Biochemist: The target is the (S)-ureidoglycine aminohydrolase cupin domain-containing protein.

Target sequence: MKNDQSRLVRIDAGPMKNPVPGKPRRPLSGDAAFRTVTAFEGNGGKAEAGVWESTAGVFQSNTTGYIEFGYIVEGSARLVDPDGTVHELTVGEAFVMPEGYTGRWEVDQFVKKIYFITRM

Starting minibinder: REEQRREMRDSLEEARRLLRRAARLPDSPERERLRAEGRAALRYAVGVYNYYFRDDPEAAAYFASFGLDPADLITDHHPVPSLSAVDRLAQ

The predicted pose of the binder on its target:
């Protein structure tokens, strides 16, 4: 029986414990390898927060069906909009990919972010 | 390759076992724990599928035997299972 108040969930962006592997659905060049730790799930699975990282590569992003907030905690990446506008993101910079964003990620070496997503 | 296939299958079976067990419980801390563990196991199975086996018809067929469509399991960045996949496994 639930009798506790809500508890704060902390996101640990340090070394990943039991990361889930992945790779881009839509790679453009290179062999980017993803690692993800899900730190939080809420709202019946519609809300999620965690840590994600990628090795070098270029890949398409498509956020159909969700909105993502991200904050860079290590390394760097460029997000390139469909019209060619380049956003360089380094440690300490935050971004939002609105629902349906179709830009691309360019990772020269490595990038790690904390993220929050909400699904429609 | 075959080790990752075994891990994928085991994790998918574990997810179903945990989610079905949770579905039989009333609302409780244990029910919520089992649901979380089941989702984590499903995420792992999907991640391994995405990384090693997304062009593998045997792996896709295995997910289909659990009522899951592999196209619904692969996302661009995060191995996030759909709400419908969780519901199907709990049945």
């Amino acid at each position: 029986m639930k009798n506790d108040q809500s508890r704060l969930v902390r996101i640990d962006a340090g070394p990943m414990k039991n990361p889930v592997p992945g790779k881009p659905r839509r790679p453009l060049s290179g062999d980017a390898a993803f690692r993800t730790v899900t730190a939080f799930e809420g709202n019946g699975g519609k809300a999620e927060a965690g840590v994600w990282e990628s090795t070098a590569g270029v890949f398409q992003s498509n956020t159909t069906g969700y909105i993502e907030f991200g904050y860079i905690v290590e390394g760097s990446a460029r997000l390139v909009d469909p019209d060619g506008t380049v956003h360089e993101l380094t440690v300490g910079e935050a971004f939002v990919m609105p629902e349906g964003y179709t830009g691309r990620w360019e990772v020269d070496q490595f990038v790690k972010k904390i993220y929050f997503i909400t699904r429609m | 390759r075959e080790e990752q296939r075994r891990e994928m299958r085991d994790s998918l079976e574990e997810a179903r076992r945990l989610l079905r067990r949770a579905a039989r419980l009333p609302d409780s801390p244990e029910r919520e724990r089992l649901r979380a563990e089941g989702r984590a196991a499903l995420r792992y199975a999907v991640g391994v599928y995405n990384y090693y086996f997304r062009d593998d018809p045997e792996a896709a067929a295995y997910f289909a035997s659990f009522g899951l469509d592999p196209a619904d399991l692969i996302t661009d960045h995060h191995p996030v299972p759909s709400l419908s996949a969780v519901d199907r496994l709990a049945q």

Structural biologist: All the structures and changes in binding here are computed, so they are plausible estimates rather than measurements.

Biochemist: What does Y51R/D76G do to the starting binder?

Structural biologist: Computed binding goes up, and this variant becomes the parent sequence. In the binder's second helix, arginine 51 lies against target P21 and G22, as the tyrosine did. At loop position 76, glycine gives up the aspartate's salt bridge to target R26 and its contacts with S61 and N62. Binder V48 and Y52 also settle against target P21, while binder N50 and L83 lose contacts. The added packing may help, but I can't credit either substitution alone.

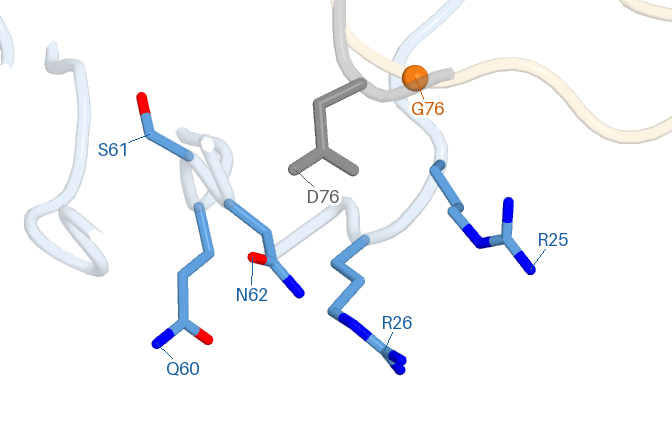
D76G near target R25, R26, S61 and N62, with the old side chain in gray, the new one in orange and target residues in blue. Only one of the repeated predictions is pictured each time, with dashes for its possible hydrogen bonds; the text counts only contacts that most of the models share.

Biochemist: With those two carried forward, what about G47Q?

Structural biologist: Computed binding drops sharply. Binder G47, in the second helix, only grazes target V20, P21 and G22. The variant has no reliable predicted placement, so I can only infer that the helix passes too close to this strand to accommodate glutamine.

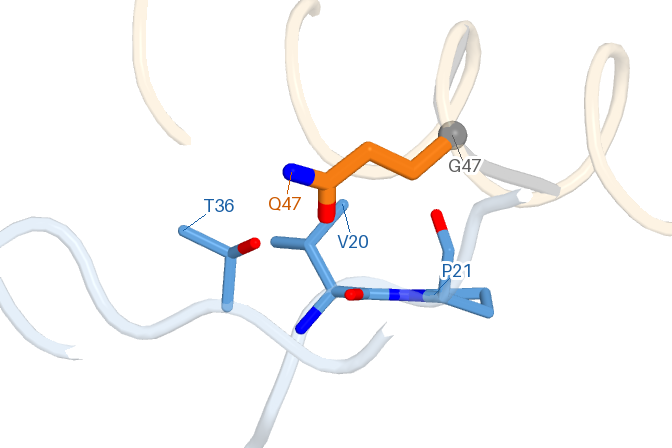
G47Q laid onto the parent's pose, near target V20, P21 and T36.

Biochemist: How does E32D/R43N/R51M fare?

Structural biologist: It sends computed binding far down, leaving the bound arrangement uncertain. All three positions are in the second helix. Binder E32 hardly reaches the target, but R43 forms salt bridges with target E41 and E48, which neutral asparagine cannot replace. That is a plausible cost, though inseparable here from the other changes, including methionine at 51.

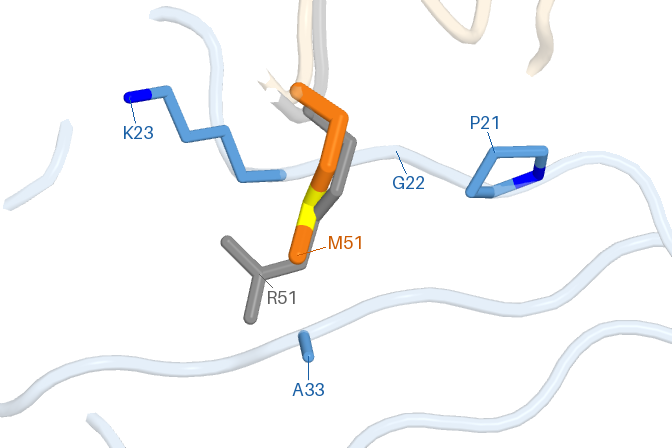
R51M beside target P21, G22, K23 and A33.

Biochemist: And R51H by itself?

Structural biologist: Computed binding goes down a long way. Histidine still touches target P21 and makes a hydrogen bond to the G22 backbone, but no longer packs against that glycine. Binder Y52 also loses target P21, and binder R54 loses its packing with target K23. Arginine's long, flexible chain may seat this whole patch better than a short ring does.

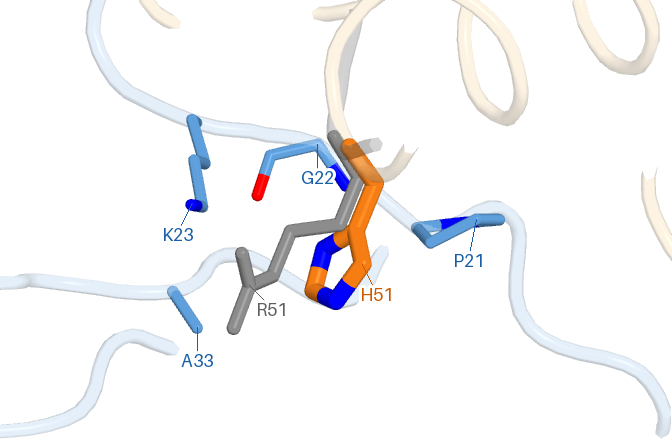
R51H with target P21, G22, K23 and A33.

Biochemist: What happens with R43H/Y52V/H77L?

Structural biologist: There is a large fall in computed binding, and no dependable model of the complex. In the parent sequence, R43 pairs with target E41 and E48, Y52 rests on target P21, and loop residue H77 sits among target W52, F59 and W105. The variant alters three contact patches at once, so any of them could be responsible.

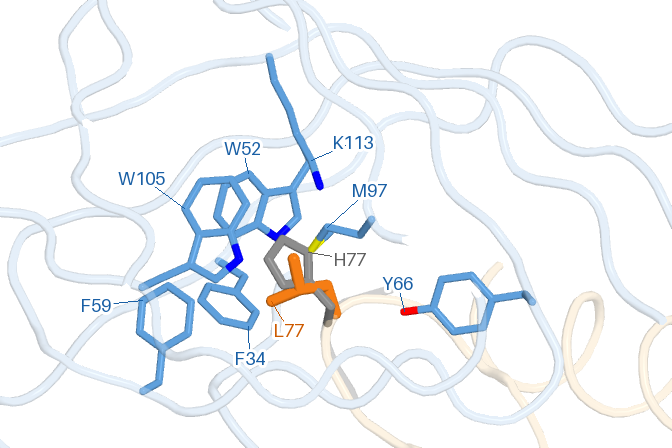
H77L among target F34, W52, F59, W105 and K113.

Biochemist: What does R39K do?

Structural biologist: Computed binding holds about level, and the parent sequence keeps arginine. Lysine at this second-helix position preserves the salt bridge to target E41, although packing against that glutamate disappears, as does the contact between binder H78 and target W52. Either positive side chain seems adequate here.

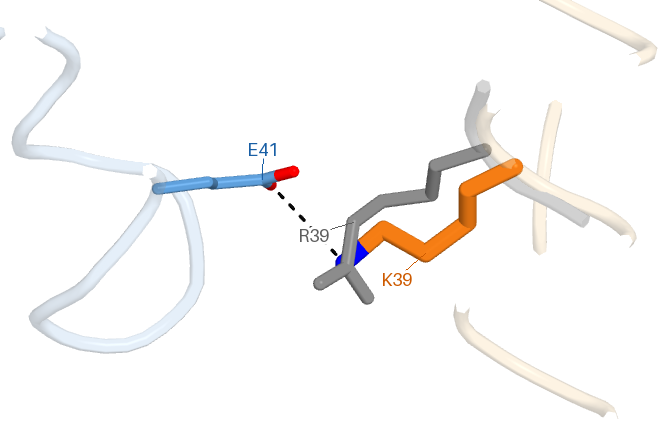
R39K opposite target E41.

Biochemist: How about A36R/R51E?

Structural biologist: That pair brings computed binding down. The new arginine at 36, also in the second helix, merely brushes target E41. Glutamate 51 stays against target P21 and finds a salt bridge with target R35, but loses its packing on G22, while binder Y52 comes away from target P21. The new charge pair apparently fails to offset the costs.

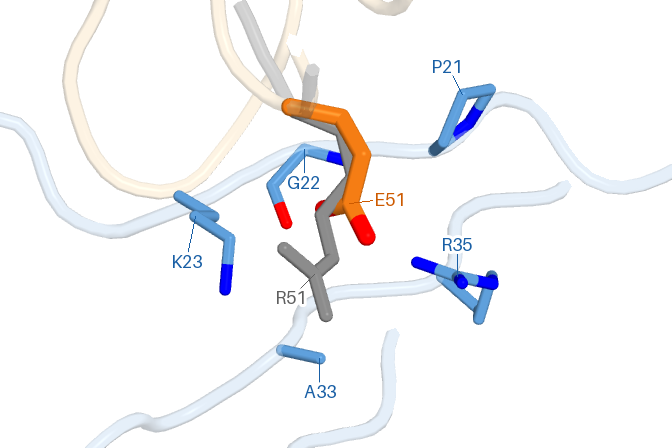
R51E near target P21, G22 and R35.

Biochemist: What is the prediction for G47V/R51Y?

Structural biologist: Computed binding falls steeply, and the binder cannot be placed with confidence. Tyrosine 51 lay against target P21 and G22 in the starting design, so I suspect branched valine 47 of crowding the neighboring strand. Losing arginine 51 may contribute too.

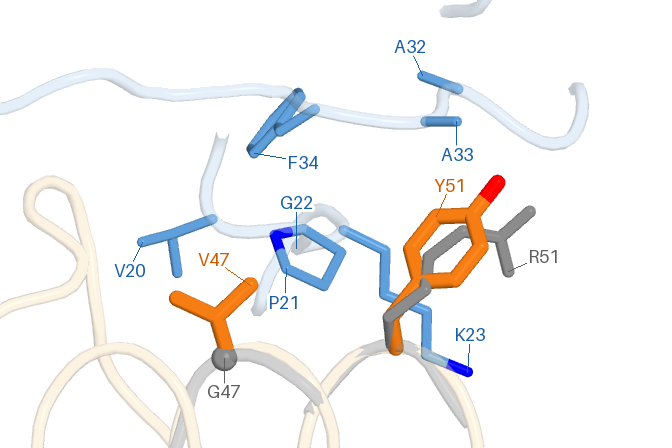
G47V/R51Y overlaid on the parent's pose, with target V20, P21, G22 and A33.

Biochemist: And R51Y/G76E?

Structural biologist: Computed binding goes far down. Tyrosine 51 meets target P21, G22 and A33, while glutamate 76 makes salt bridges with target R25 and R26 that glycine could not. Binder Y52 loses its contact with target P21, but the contacts don't readily explain so large a drop. Extra salt bridges alone are no guarantee of a better design.

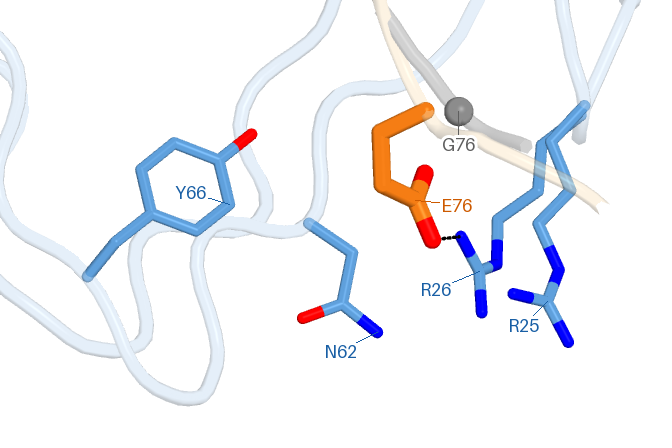
G76E beside target R25, R26, N62 and Y66.

Biochemist: What comes of I74V?

Structural biologist: Computed binding is essentially unchanged, so isoleucine stays. Both residues at this loop position lean on target R25 and hydrogen-bond to it through their own backbone. Isoleucine's extra carbon appears to add little.

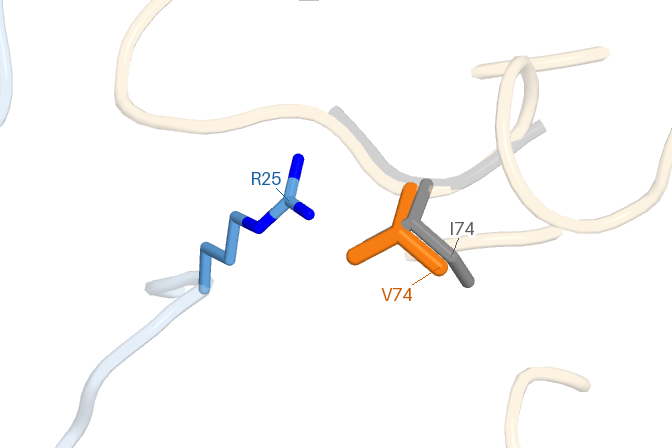
I74V next to target R25.

Biochemist: And V80H?

Structural biologist: Computed binding goes down. This loop residue lies against target R119 as either valine or histidine, so the contacts offer no clear cause. Perhaps a polar ring suits the spot less well than an aliphatic side chain.

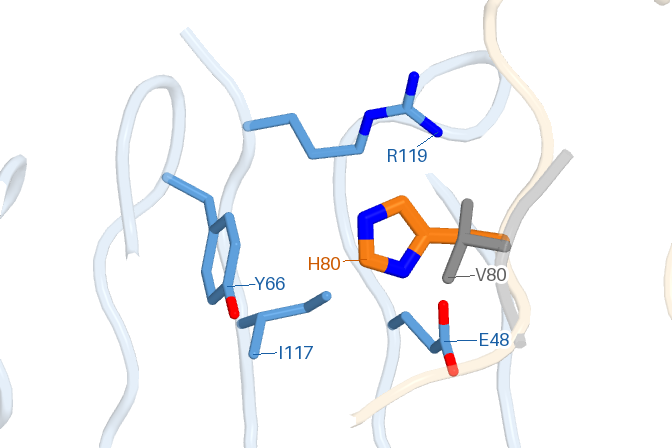
V80H with target E48, Y66, I117 and R119.

Biochemist: How does I74W/G76L/V80Y compare with the parent sequence?

Structural biologist: Its computed binding is much lower, with no trustworthy bound structure. In the parent, binder I74 rests on target R25, binder G76 skims target K23, R25 and F34, and binder V80 meets target R119. Enlarging all three may keep the loop from fitting, though no single substitution can be blamed.

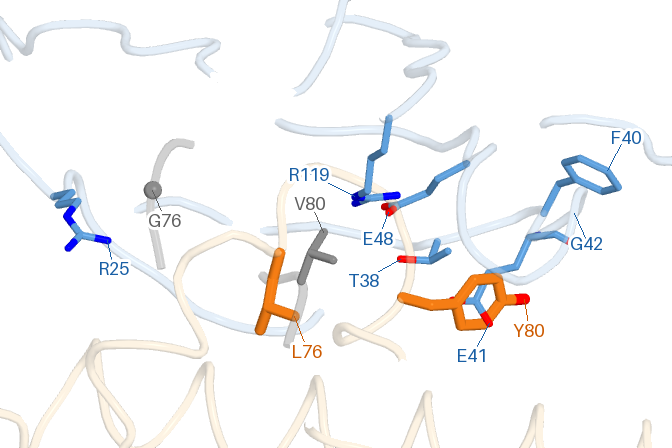
G76L/V80Y superimposed on the parent's pose, near target R25, E41, E48 and R119.

Biochemist: What about N50Y?

Structural biologist: Computed binding stays about where it was, and the substitution is not kept. Asparagine 50, in the second helix, scarcely reaches target K23, whereas tyrosine extends to target R25. Binder R43 and R51 gain some packing, but binder Y44, V48 and Y52 lose contacts along target V20 and P21. The gains and losses may cancel.

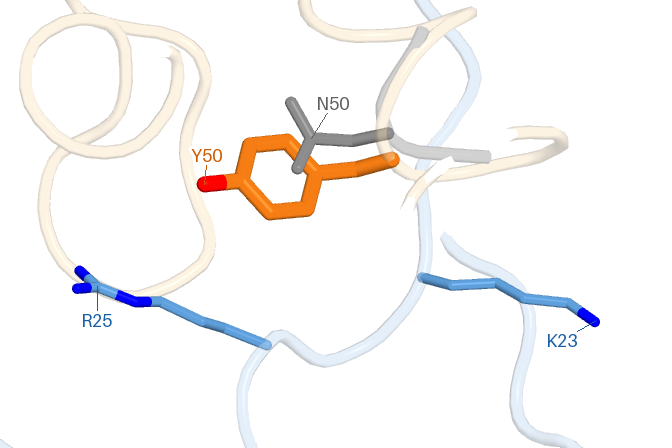
N50Y near target K23 and R25.

Biochemist: What does Y44L/R51N give?

Structural biologist: A steep decline in computed binding. In the parent sequence, Y44 covers target V20 and P21, and R51 covers target P21 and G22. Two shorter side chains might leave that strand poorly covered, but the variant's placement is too uncertain to show its contacts.

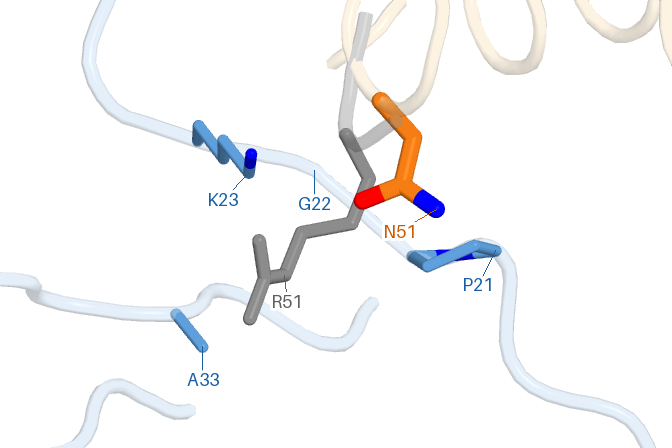
R51N alongside target P21, G22, K23 and A33.

Biochemist: And G47F/R51D/L83S?

Structural biologist: Computed binding drops heavily, and no convincing complex emerges. Phenylalanine puts a large ring where binder G47 approaches target V20, P21 and G22, and aspartate both shortens residue 51 and reverses its charge. Either seems a likelier cause than losing binder L83, in the fourth helix, which has only glancing contact with target G44.

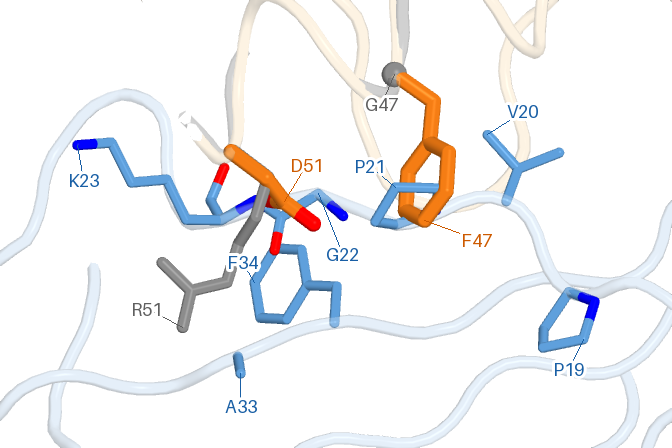
G47F/R51D laid onto the parent's pose, with target V20, P21, G22 and K23.

Biochemist: What happens with H77E?

Structural biologist: Computed binding goes up, making this variant the new parent sequence. Like histidine, glutamate at this loop position fits against target W52 and W105 and keeps a backbone hydrogen bond to W52. It loses contact with target F59, but adds hydrogen bonds to target S61 and W105 and a salt bridge to target K113. This aromatic pocket also offers hydrogen-bond donors and a positive charge, which suit a carboxylate and apparently outweigh repulsion from nearby target E68.

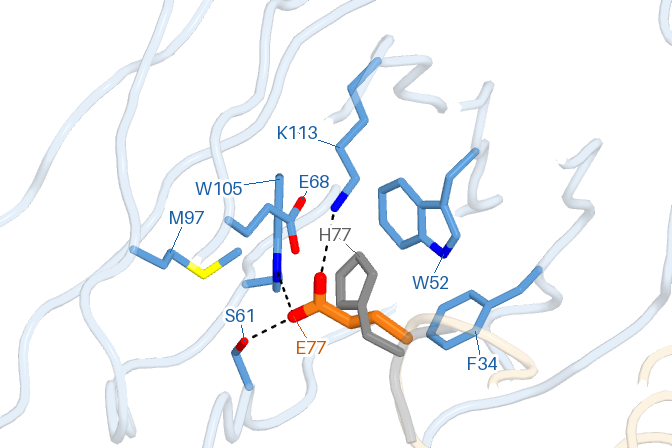
H77E among target W52, S61, E68, W105 and K113.

Biochemist: With glutamate 77 in place, what does G76D/V80L/P81I do?

Structural biologist: Computed binding rises, and all three loop substitutions are kept. Where glycine made little contact, aspartate 76 lies against target R25, hydrogen-bonds to its backbone and forms a salt bridge with target R26, although binder I74 loses its hydrogen bond to R25. Leucine 80 meets target Y66, whereas valine met R119. Proline 81 had no steady contact, but isoleucine makes a backbone hydrogen bond to target R119, perhaps because removing the proline ring frees the main chain. Their contributions can't be separated. Aspartate 76 has now been both removed and restored in improved variants, so its own worth is unsettled.

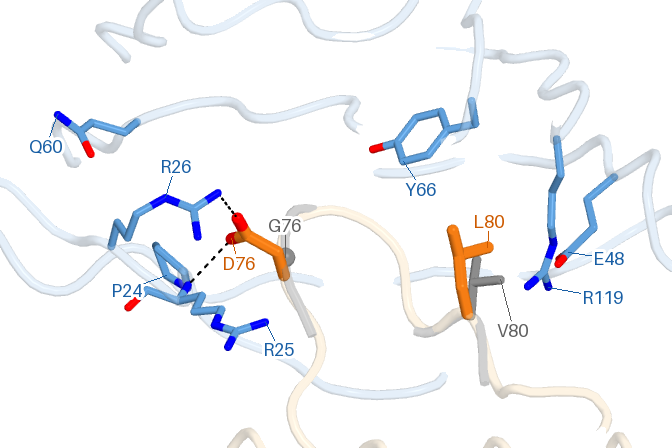
G76D/V80L with target R25, R26, Y66 and R119.

Biochemist: Which design is best overall?

Structural biologist: The one carrying Y51R/H77E/V80L/P81I relative to the start, with position 76 back at aspartate. Its computed binding is far above the starting design's, and its interface is predicted with confidence.

Final sequence: REEQRREMRDSLEEARRLLRRAARLPDSPERERLRAEGRAALRYAVGVYNRYFRDDPEAAAYFASFGLDPADLITDEHPLISLSAVDRLAQ

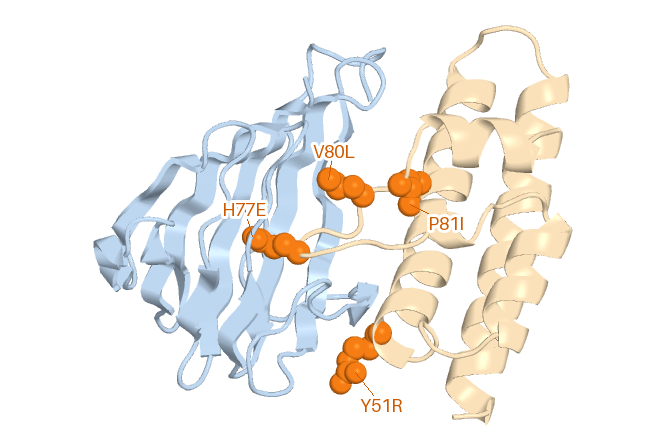
The whole final complex, with the target in pale blue, the binder in pale orange and the side chains that differ from the start as orange spheres.

Biochemist: So what does this target want from a binder?

Structural biologist: The predictions favor a helix lying close along target V20, P21 and G22. On the binder, that means glycine at 47, nonpolar packing from Y44 and V48, and arginine at 51, with R54 beyond the helix hydrogen-bonding to the backbone of target K23 and P24. Positive side chains at binder 39 and 43 face the acidic patch of target E41 and E48, and lysine serves about as well as arginine at 39.

In the binder's loop, the clearest preference is for glutamate over histidine at 77, reaching target W105 and K113. Binder H78 hydrogen-bonds to target E68 and K113, and binder P79 rests on target V20 and T36, though neither position is varied. Isoleucine or valine suits 74, and aspartate 76, leucine 80 and isoleucine 81 are favored as a set.

The predictions argue against histidine at 51 or 80, and against enlarging 74, 76 and 80 together. Every variant that replaces glycine 47 or arginine 51 also lowers computed binding, although most carry other substitutions too. New salt bridges or packing look most promising when they leave the helix's fit around target P21 intact.